# Shaping a nanobody against 5-carboxymethyl-2-hydroxymuconate Delta-isomerase

The surface our binder covers on bacterial 5-carboxymethyl-2-hydroxymuconate Delta-isomerase consists of two helical stretches and a short piece of loop, with charged side chains scattered among hydrophobic ones. Nothing here is measured in the laboratory: all structures and binding outcomes are computational predictions.

Target sequence: MPHLTFEYTVGHQPKIAFDELFARMHTVLAEVGRIEIGNCKSRATELKQFYIGDGAGESGFVHLEVRFLEGRSAGKKREIGLSLLELVRGCYAADVEASNVQITVEVRDIERAMYFKVPELGGDDR

Starting nanobody (VHH) sequence: QVQLVESGGGLAQAGGSLRLSCAASGRTFSAYDMAWFRQPPGKEREFVAAGNAIKGKTYYADSVKGRFTISRDNAKNTVYLQMNSLKPEDTAVYYCAASGGDSILSPSDVQYWGQGTQVTVSS

A model of the two together, with the target as the first chain:
């Protein structure tokens, strides 16, 4: 049950429509993570109120959090995280080059016992 | 990370055809827009053709429209450039390119480059 949360500071929209970005991210999860695309849910949030470090700079940030059910190896999770980082970096090439944005990706497990859903269907939760 | 290797370049006569291939390595090829650029002798690298990863829409430089066709085969991790009706001004090093961003139209949009393959068209 992957959940993808894409946060970006105002003024730092990716160079791509969000529905296309999400489709590409889901493709990465399917091909690298063997995740069923139909289980992926993505959302983006523009951050109008933010603060970085001591507040001296004019840069922004982008943070992608990816959460899915536990059970994948650390190596597989690292591969997923790096693949997503490279995809997102492509959407910000000029801003990264100019040091206008910092991009981070975090991959987290969802504890299976603490994940609840409706409808409760038997099937592959990949 | 994506690695790109071009092949199929060589010598052609004006009016002839060549087909370039670009083999991609990496598990996420299908998530990337793919493009071809070229660098004519003594000139800067210029856009030739691009294909959108998800929607499959293609784009062409005016100088090659109707003569060149970009295509991709995700099962083989390969992008092609079919070049027909070749002209001497098509002489260049041709580069395969990829990006996770949209609309690869200039070198600054490119995330990954291939090594290049020489195409020479004699009159």
């Amino acid at each position: 049950m992957p959940h993808l949360t894409f946060e970006y500071t105002v003024g730092h929209q990716p160079k791509i429509a969000f529905d296309e970005l999400f489709a590409r991210m889901h493709t990465v999860l399917a091909e690298v993570g063997r995740i069923e695309i139909g289980n992926c849910k993505s959302r983006a949030t523009e951050l109008k109120q933010f603060y970085i470090g001591d507040g001296a700079g004019e840069s922004g940030f982008v943070h992608l959090e990816v959460r899915f059910l536990e059970g994948r190896s650390a190596g597989k999770k690292r591969e997923i995280g790096l693949s997503l980082l490279e995809l997102v970096r492509g959407c910000y090439a000029a801003d990264v080059e100019a040091s206008n944005v910092q991009i981070t990706v975090e991959v987290r497990d969802i504890e299976r016992a603490m994940y609840f859903k409706v409808p409760e269907l038997g099937g592959d939760d990949r | 990370q994506v690695q790109l290797v071009e092949s199929g370049g060589g010598l052609a006569q004006a009016g002839g055809s060549l087909r370039l291939s670009c083999a991609a390595s990496g598990r996420t090829f299908s998530a990337y827009d793919m493009a071809w650029f070229r660098q004519p002798p003594g000139k800067e690298r210029e856009f030739v053709a691009a294909g959108n990863a998800i929607k499959g829409k293609t784009y062409y430089a005016d100088s090659v429209k109707g003569r060149f066709t970009i295509s991709r085969d995700n099962a083989k991790n390969t992008v092609y450039l079919q070049m027909n009706s070749l002209k001497p001004e098509d002489t260049a090093v041709y580069y395969c390119a990829a990006s996770g961003g949209d609309s690869i139209l200039s070198p600054s949009d490119v995330q990954y480059w291939g090594q290049g393959t020489q195409v020479t068209v004699s009159s």

Numbering runs sequentially along each chain, with no antibody scheme. On the target, one stretch runs from E20 to V32, the other from K76 to A93, and the loop supplies K15 and I16.

Each step makes swaps in the binder and compares the result with the current lead, the best design so far. The first lead is the starting nanobody, which has no reliable modelled position on the target.

## Step 1: S99Y + G100T + Y112F

With S99Y + G100T + Y112F, the binder's predicted affinity falls. These CDR3 swaps add an aromatic ring, replace a flexible glycine with a branched residue and remove a hydroxyl. Neither version docks convincingly, so contacts cannot explain the difference, and the start remains the lead.

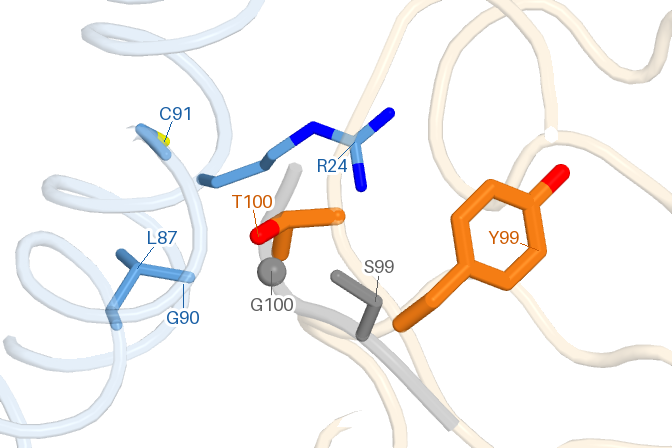
G100T and S99Y near target R24, L87, G90 and C91, with old side chains gray, new ones orange and target residues blue. In every panel, a dashed line is a polar contact in that particular model; some don't hold up in repeat predictions, and the text doesn't count them.

## Step 2: G100F + G101I

G100F + G101I is predicted to be detrimental to binding. Two neighbouring CDR3 glycines become large hydrophobes, which restricts the backbone and helps only if there is somewhere to bury them. No dependable pose emerges, and both swaps are dropped.

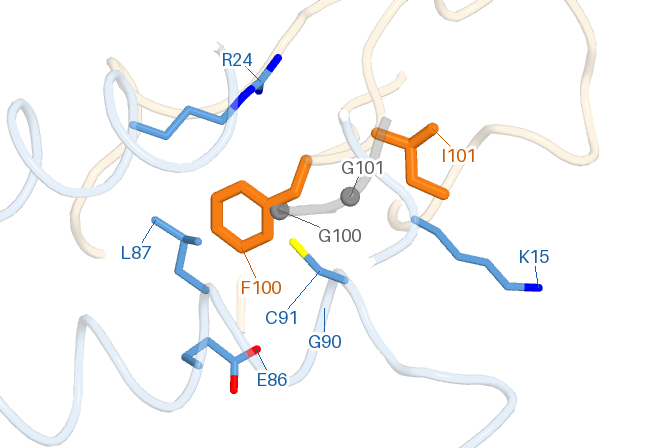
G100F and G101I with target K15, R24, E86, L87, G90 and C91.

## Step 3: R27E + N52G + I54F

R27E + N52G + I54F yields a looser binder in the model. CDR1 has a charge reversed, while CDR2 loses an amide and gains a ring. The placement stays uncertain, so we cannot assign blame, and the lead stands.

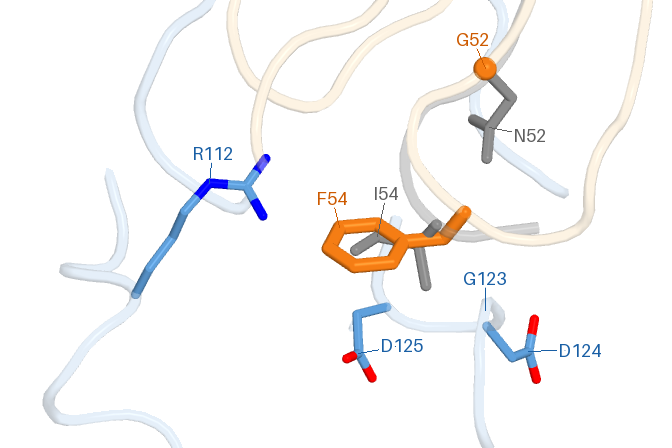
I54F and N52G with target R112, G123, D124 and D125, the old binder laid onto the new pose.

## Step 4: Y32L + N52S + G100L + D109N

Y32L + N52S + G100L + D109N is a predicted loss for binding. It removes a CDR1 ring, shortens a polar CDR2 side chain, and makes CDR3 bulkier and less acidic. There is still no trustworthy interface to interpret, and nothing is kept.

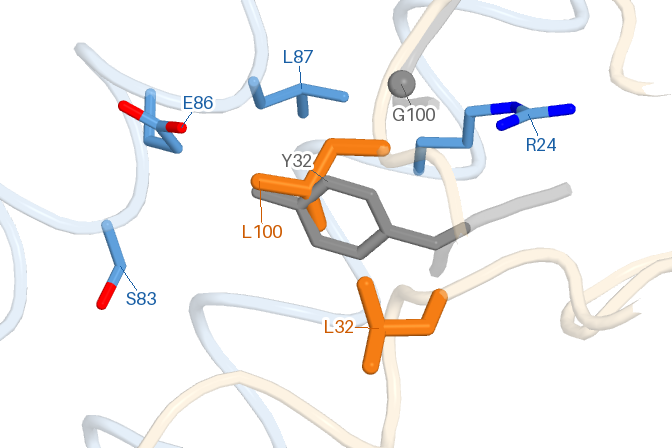
G100L and Y32L beside target R24, S83, E86 and L87.

## Step 5: Y32N + D102M + Q111E

What Y32N + D102M + Q111E produces is weaker predicted binding. A small amide replaces the CDR1 tyrosine, and CDR3 loses a negative charge at 102 but gains one at 111. The pose remains unresolved, and the variant is set aside.

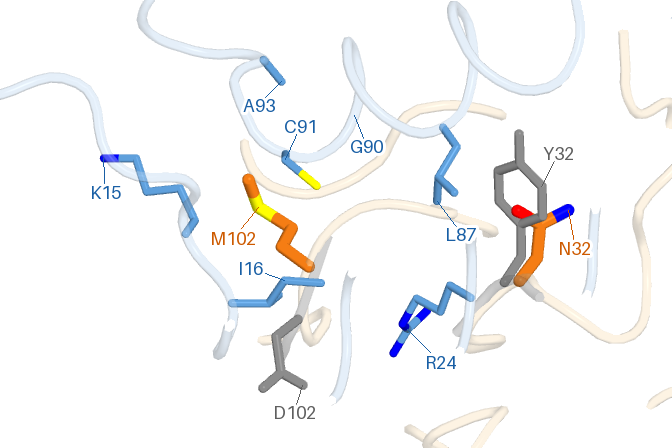
D102M and Y32N with target K15, I16, R24, L87, G90, C91 and A93.

## Step 6: N52Q + A53T + G100F

When N52Q + A53T + G100F modifies the binder, its computed affinity drops. CDR2 gets a longer amide and a new hydroxyl, and CDR3 again gets phenylalanine at 100. With no settled pose to offer a reason, we keep the start.

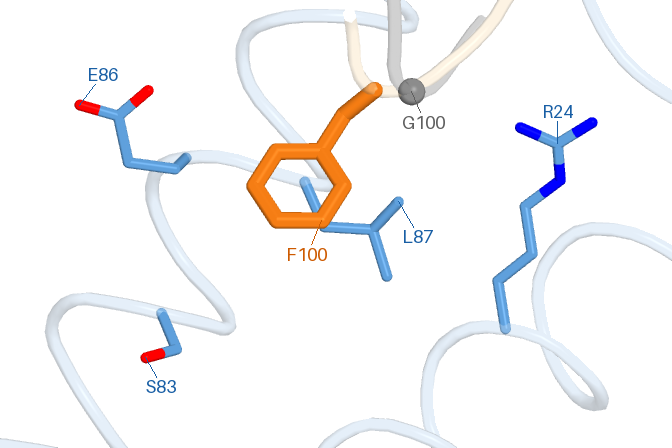
G100F near target R24, S83, E86 and L87.

## Step 7: A31E + N52Y + D109Q + Q111H

Applied to this binder, A31E + N52Y + D109Q + Q111H is expected to harm binding. CDR1 gains an acid, CDR3 loses one, and rings appear in CDR2 and CDR3. The model cannot place this variant reliably either, and it is discarded.

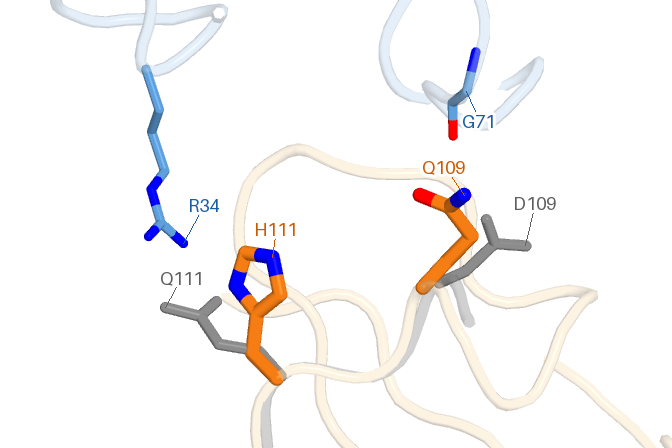
Q111H and D109Q with target R34 and G71, the old binder laid onto the new pose.

## Step 8: F29G + N52R + G101A

F29G + N52R + G101A gives a binder predicted to hold the target more loosely. It strips a ring from CDR1, puts a positive charge in CDR2 and adds a methyl to CDR3. No credible contacts account for the result, and the lead is unchanged.

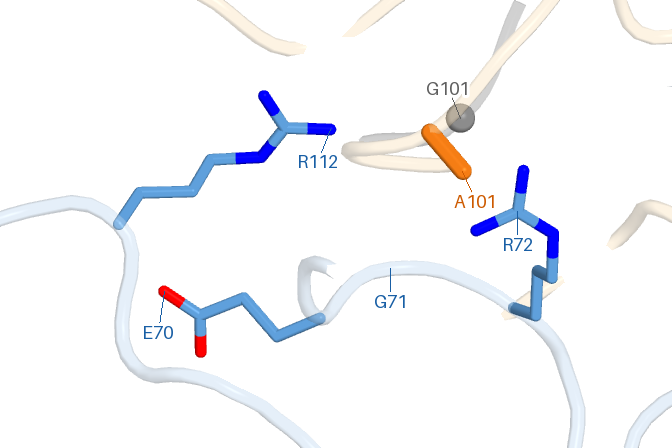
G101A with target E70, G71, R72 and R112, the old binder laid onto the new pose.

## Step 9: N52S + G100L + S106D

N52S + G100L + S106D counts as a loss for modelled binding. The CDR2 serine and CDR3 leucine from step 4 return, now with an extra CDR3 acid. Docking is again inconclusive, and the start stays in place.

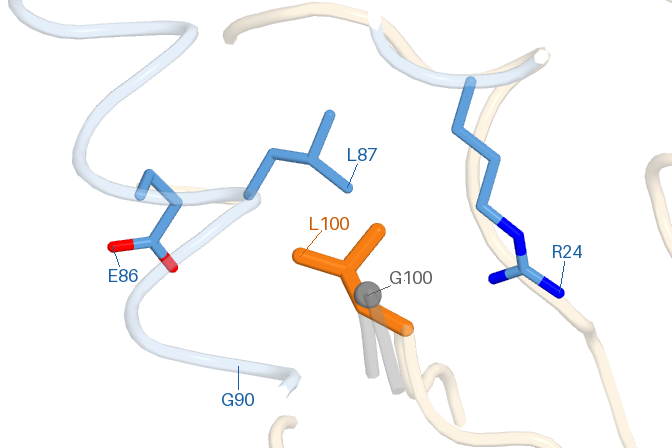
G100L beside target R24, E86, L87 and G90.

## Step 10: R27K + G100A + G101M

What R27K + G100A + G101M produces is tighter predicted binding. A well-defined pose now appears. In CDR1, K27 forms a salt bridge with target E79. In CDR3, A100 rests against target L87 and G90, while M101 only grazes target K15, R24, G90 and C91.

Target G90 has no side chain, so a methyl can approach the helix closely there. That may be why alanine suits position 100, although the swaps arrive together and none can take sole credit. This variant becomes the current lead.

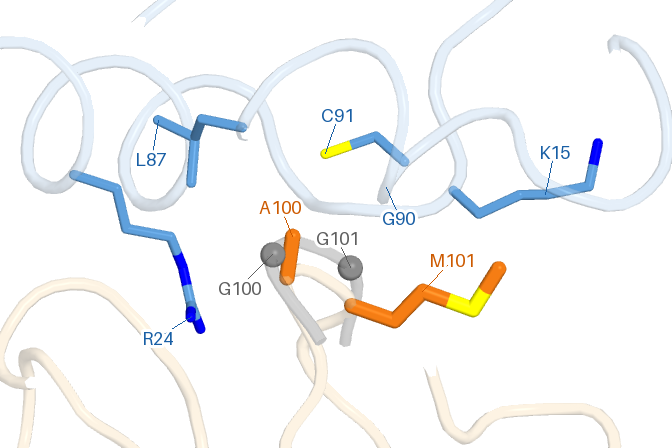
G100A and G101M with target K15, R24, L87, G90 and C91.

## Step 11: I54V + A100P + D102L

Through I54V + A100P + D102L, the binder's predicted affinity rises. In CDR2, the smaller V54 keeps isoleucine's packing on target A23 and R24. In CDR3, P100 holds on to target L87 and G90, reaches C91 and makes a backbone hydrogen bond to R24. Binder M101 also settles against target C91.

Binder D102 touches target I16 but sits near the like-charged E20, whereas L102 makes no lasting contact. Binder D33 is no longer close to that glutamate either. Less repulsion and closer packing plausibly both contribute, and all three swaps carry forward.

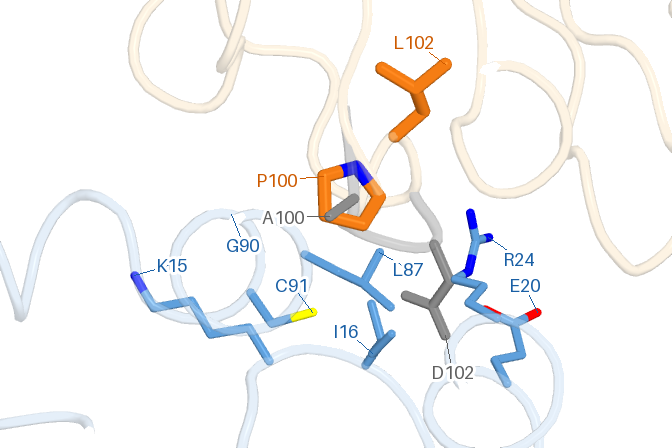
A100P and D102L with target K15, I16, E20, R24, L87, G90 and C91.

## Step 12: F29S + M101G + I104G + L105F

F29S + M101G + I104G + L105F is predicted to benefit binding. The contacts explain this poorly. Binder positions 29 in CDR1 and 105 in CDR3 make no stable contact before or after, and 104 loses its faint touch on target K15. Returning 101 to glycine trades packing on target K15 and C91 for glancing contact with K15, I16 and R24.

Elsewhere, binder Y112 gains packing on target E86, while P100 leaves target L87. The glycines may let CDR3 settle differently, but that is conjecture. The set becomes the current lead.

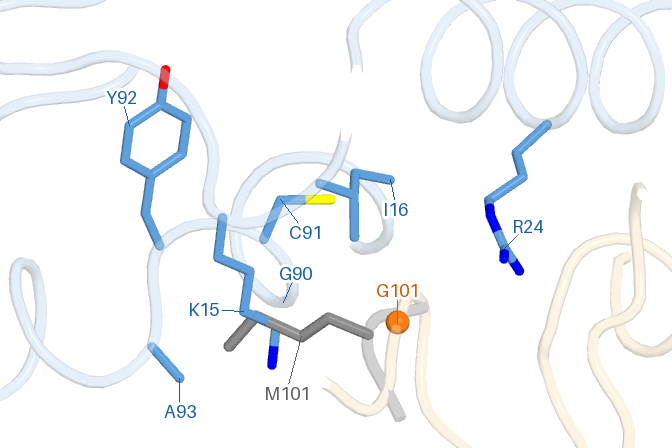
M101G with target K15, I16, R24, G90, C91, Y92 and A93.

## Step 13: A53I + P100A

A53I + P100A yields a tighter binder in the prediction. In CDR2, I53 only brushes target R24, as alanine does. In CDR3, A100 recovers packing on target L87 but gives up proline's contacts with G90 and C91 and the backbone bond to R24.

There are other apparent costs. Binder A31 stops packing on target R24, binder K55 loses its packing and salt bridge with target E20, and binder D33 again approaches that acid. Hydrophobic contact with L87 may matter, but the contacts do not clearly explain the gain. Both swaps are kept.

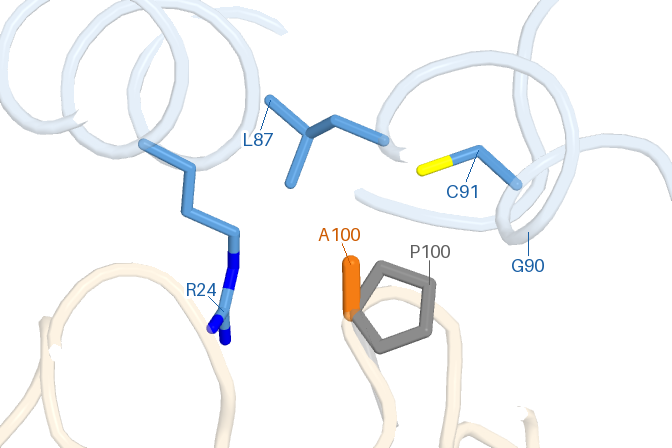
P100A beside target R24, L87, G90 and C91.

## Step 14: K27R + S99Q + S103L

K27R + S99Q + S103L is a large predicted loss for binding. In CDR1, R27 behaves like lysine, packing on target V32 and bridging to E79 while lying near the positive K76. In CDR3, position 99 still just skims target R24, and L103 packs on target K15, which serine hardly reaches.

Binder A100 even gains a backbone bond to target R24 and packing on G90. However, binder D109 loses its salt bridge to target K15. Perhaps the leucine crowds that lysine, trading a charge pair for less useful packing. The step 13 design remains the lead.

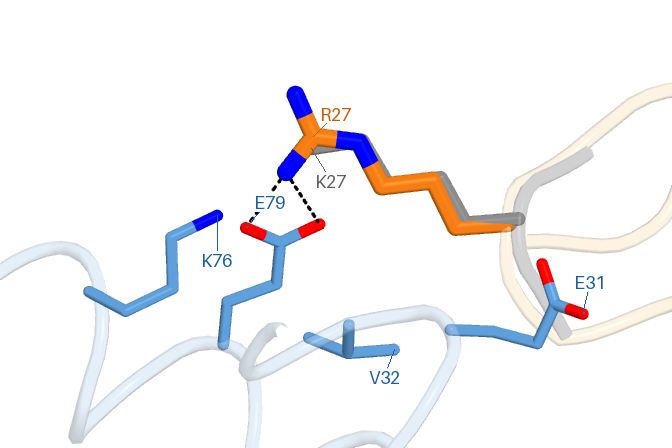
K27R with target E31, V32, K76 and E79.

## Step 15: A31Q + Q111H

What A31Q + Q111H produces is much weaker predicted binding. The model loses its reliable pose altogether. In the lead, CDR1's A31 packs on target T27 and bonds through its backbone to R24. CDR3's Q111 hydrogen-bonds to target E86, backbone included, and lies against G90.

Glutamine may be too large for the alanine's spot, and histidine's rigid ring may not reproduce the reach of a flexible amide. Either could be responsible, and neither is kept.

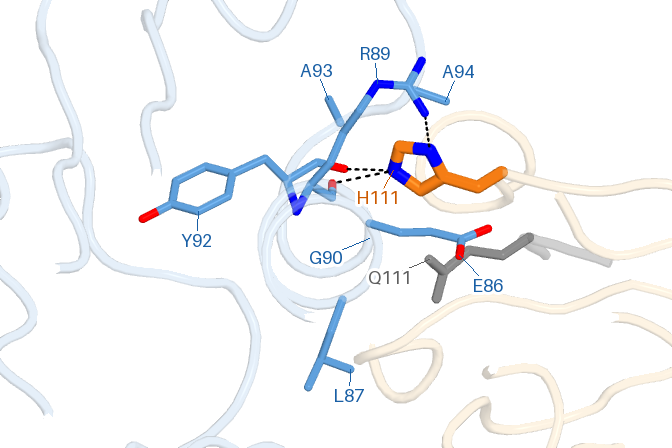
Q111H with target E86, L87, R89, G90, Y92, A93 and A94.

## Step 16: G101F + S108M + Y112L

With G101F + S108M + Y112L, the binder's computed affinity falls sharply. All three lie in CDR3. F101 packs on target K15 and I16, which glycine only grazes, but M108 loses serine's light touch on target A93, and L112 loses tyrosine's packing on target E86.

Binder S30 gains a hydrogen bond to target E31, yet A100 leaves target L87 and the salt bridge from binder D109 to target K15 breaks. As in step 14, new bulk against K15 accompanies the loss of that bridge, suggesting competition for the lysine. The swaps are rejected.

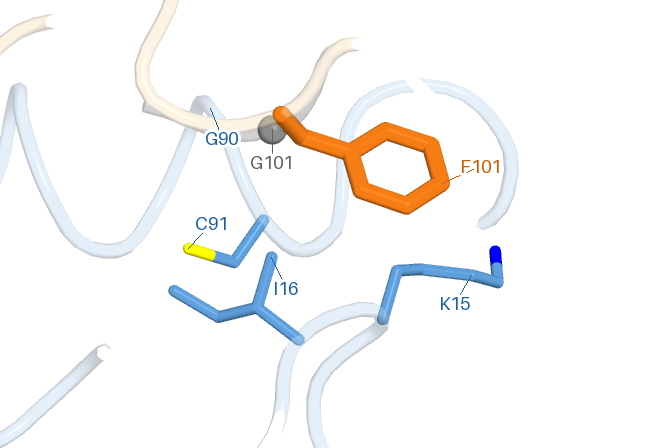
G101F with target K15, I16, G90 and C91.

## What this target wants

The best design comes from step 13. It carries R27K + F29S + A53I + I54V + G100A + D102L + I104G + L105F, has a confidently modelled interface and is predicted to bind far better than the start.

Final sequence: QVQLVESGGGLAQAGGSLRLSCAASGKTSSAYDMAWFRQPPGKEREFVAAGNIVKGKTYYADSVKGRFTISRDNAKNTVYLQMNSLKPEDTAVYYCAASAGLSGFSPSDVQYWGQGTQVTVSS

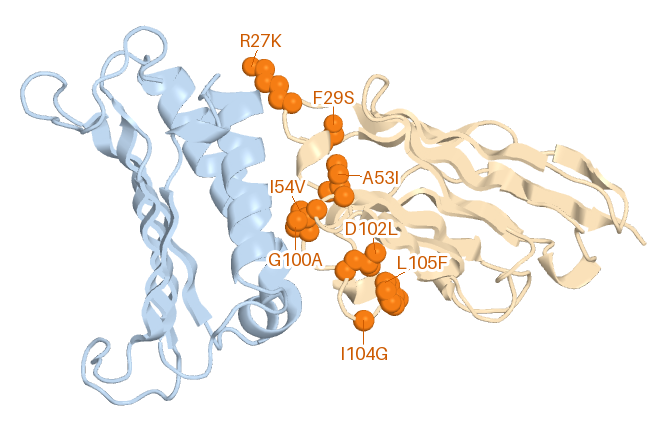
The whole final complex, with the target pale blue, the binder pale orange and side chains that differ from the start as orange spheres.

The predictions favor complementary charges across this site: binder K27 with target E79, binder D33 with target R24, and binder D109 with target K15. Some like-charge proximity is tolerated, since K27 also lies near target K76 and D33 near target E20.

They also favor compact side chains against the helices. Binder T28 meets target V28, A31 meets T27, and V54 meets E20, A23 and R24. Binder A100 shares target L87 with the ring of Y32, while the ring of Y112 lies on target E86. Binder amides supply hydrogen bonds, from N52 to target E20 and from Q111 to target E86.

The predictions argue against crowding target K15 with leucine at binder position 103 or phenylalanine at 101, and against an acid at 102. Variants that replace binder N52 or Q111 always fare worse, as do those with threonine, leucine or phenylalanine at 100, though many lack a reliable pose. Since no swap is tried alone, these preferences remain inferences from combinations.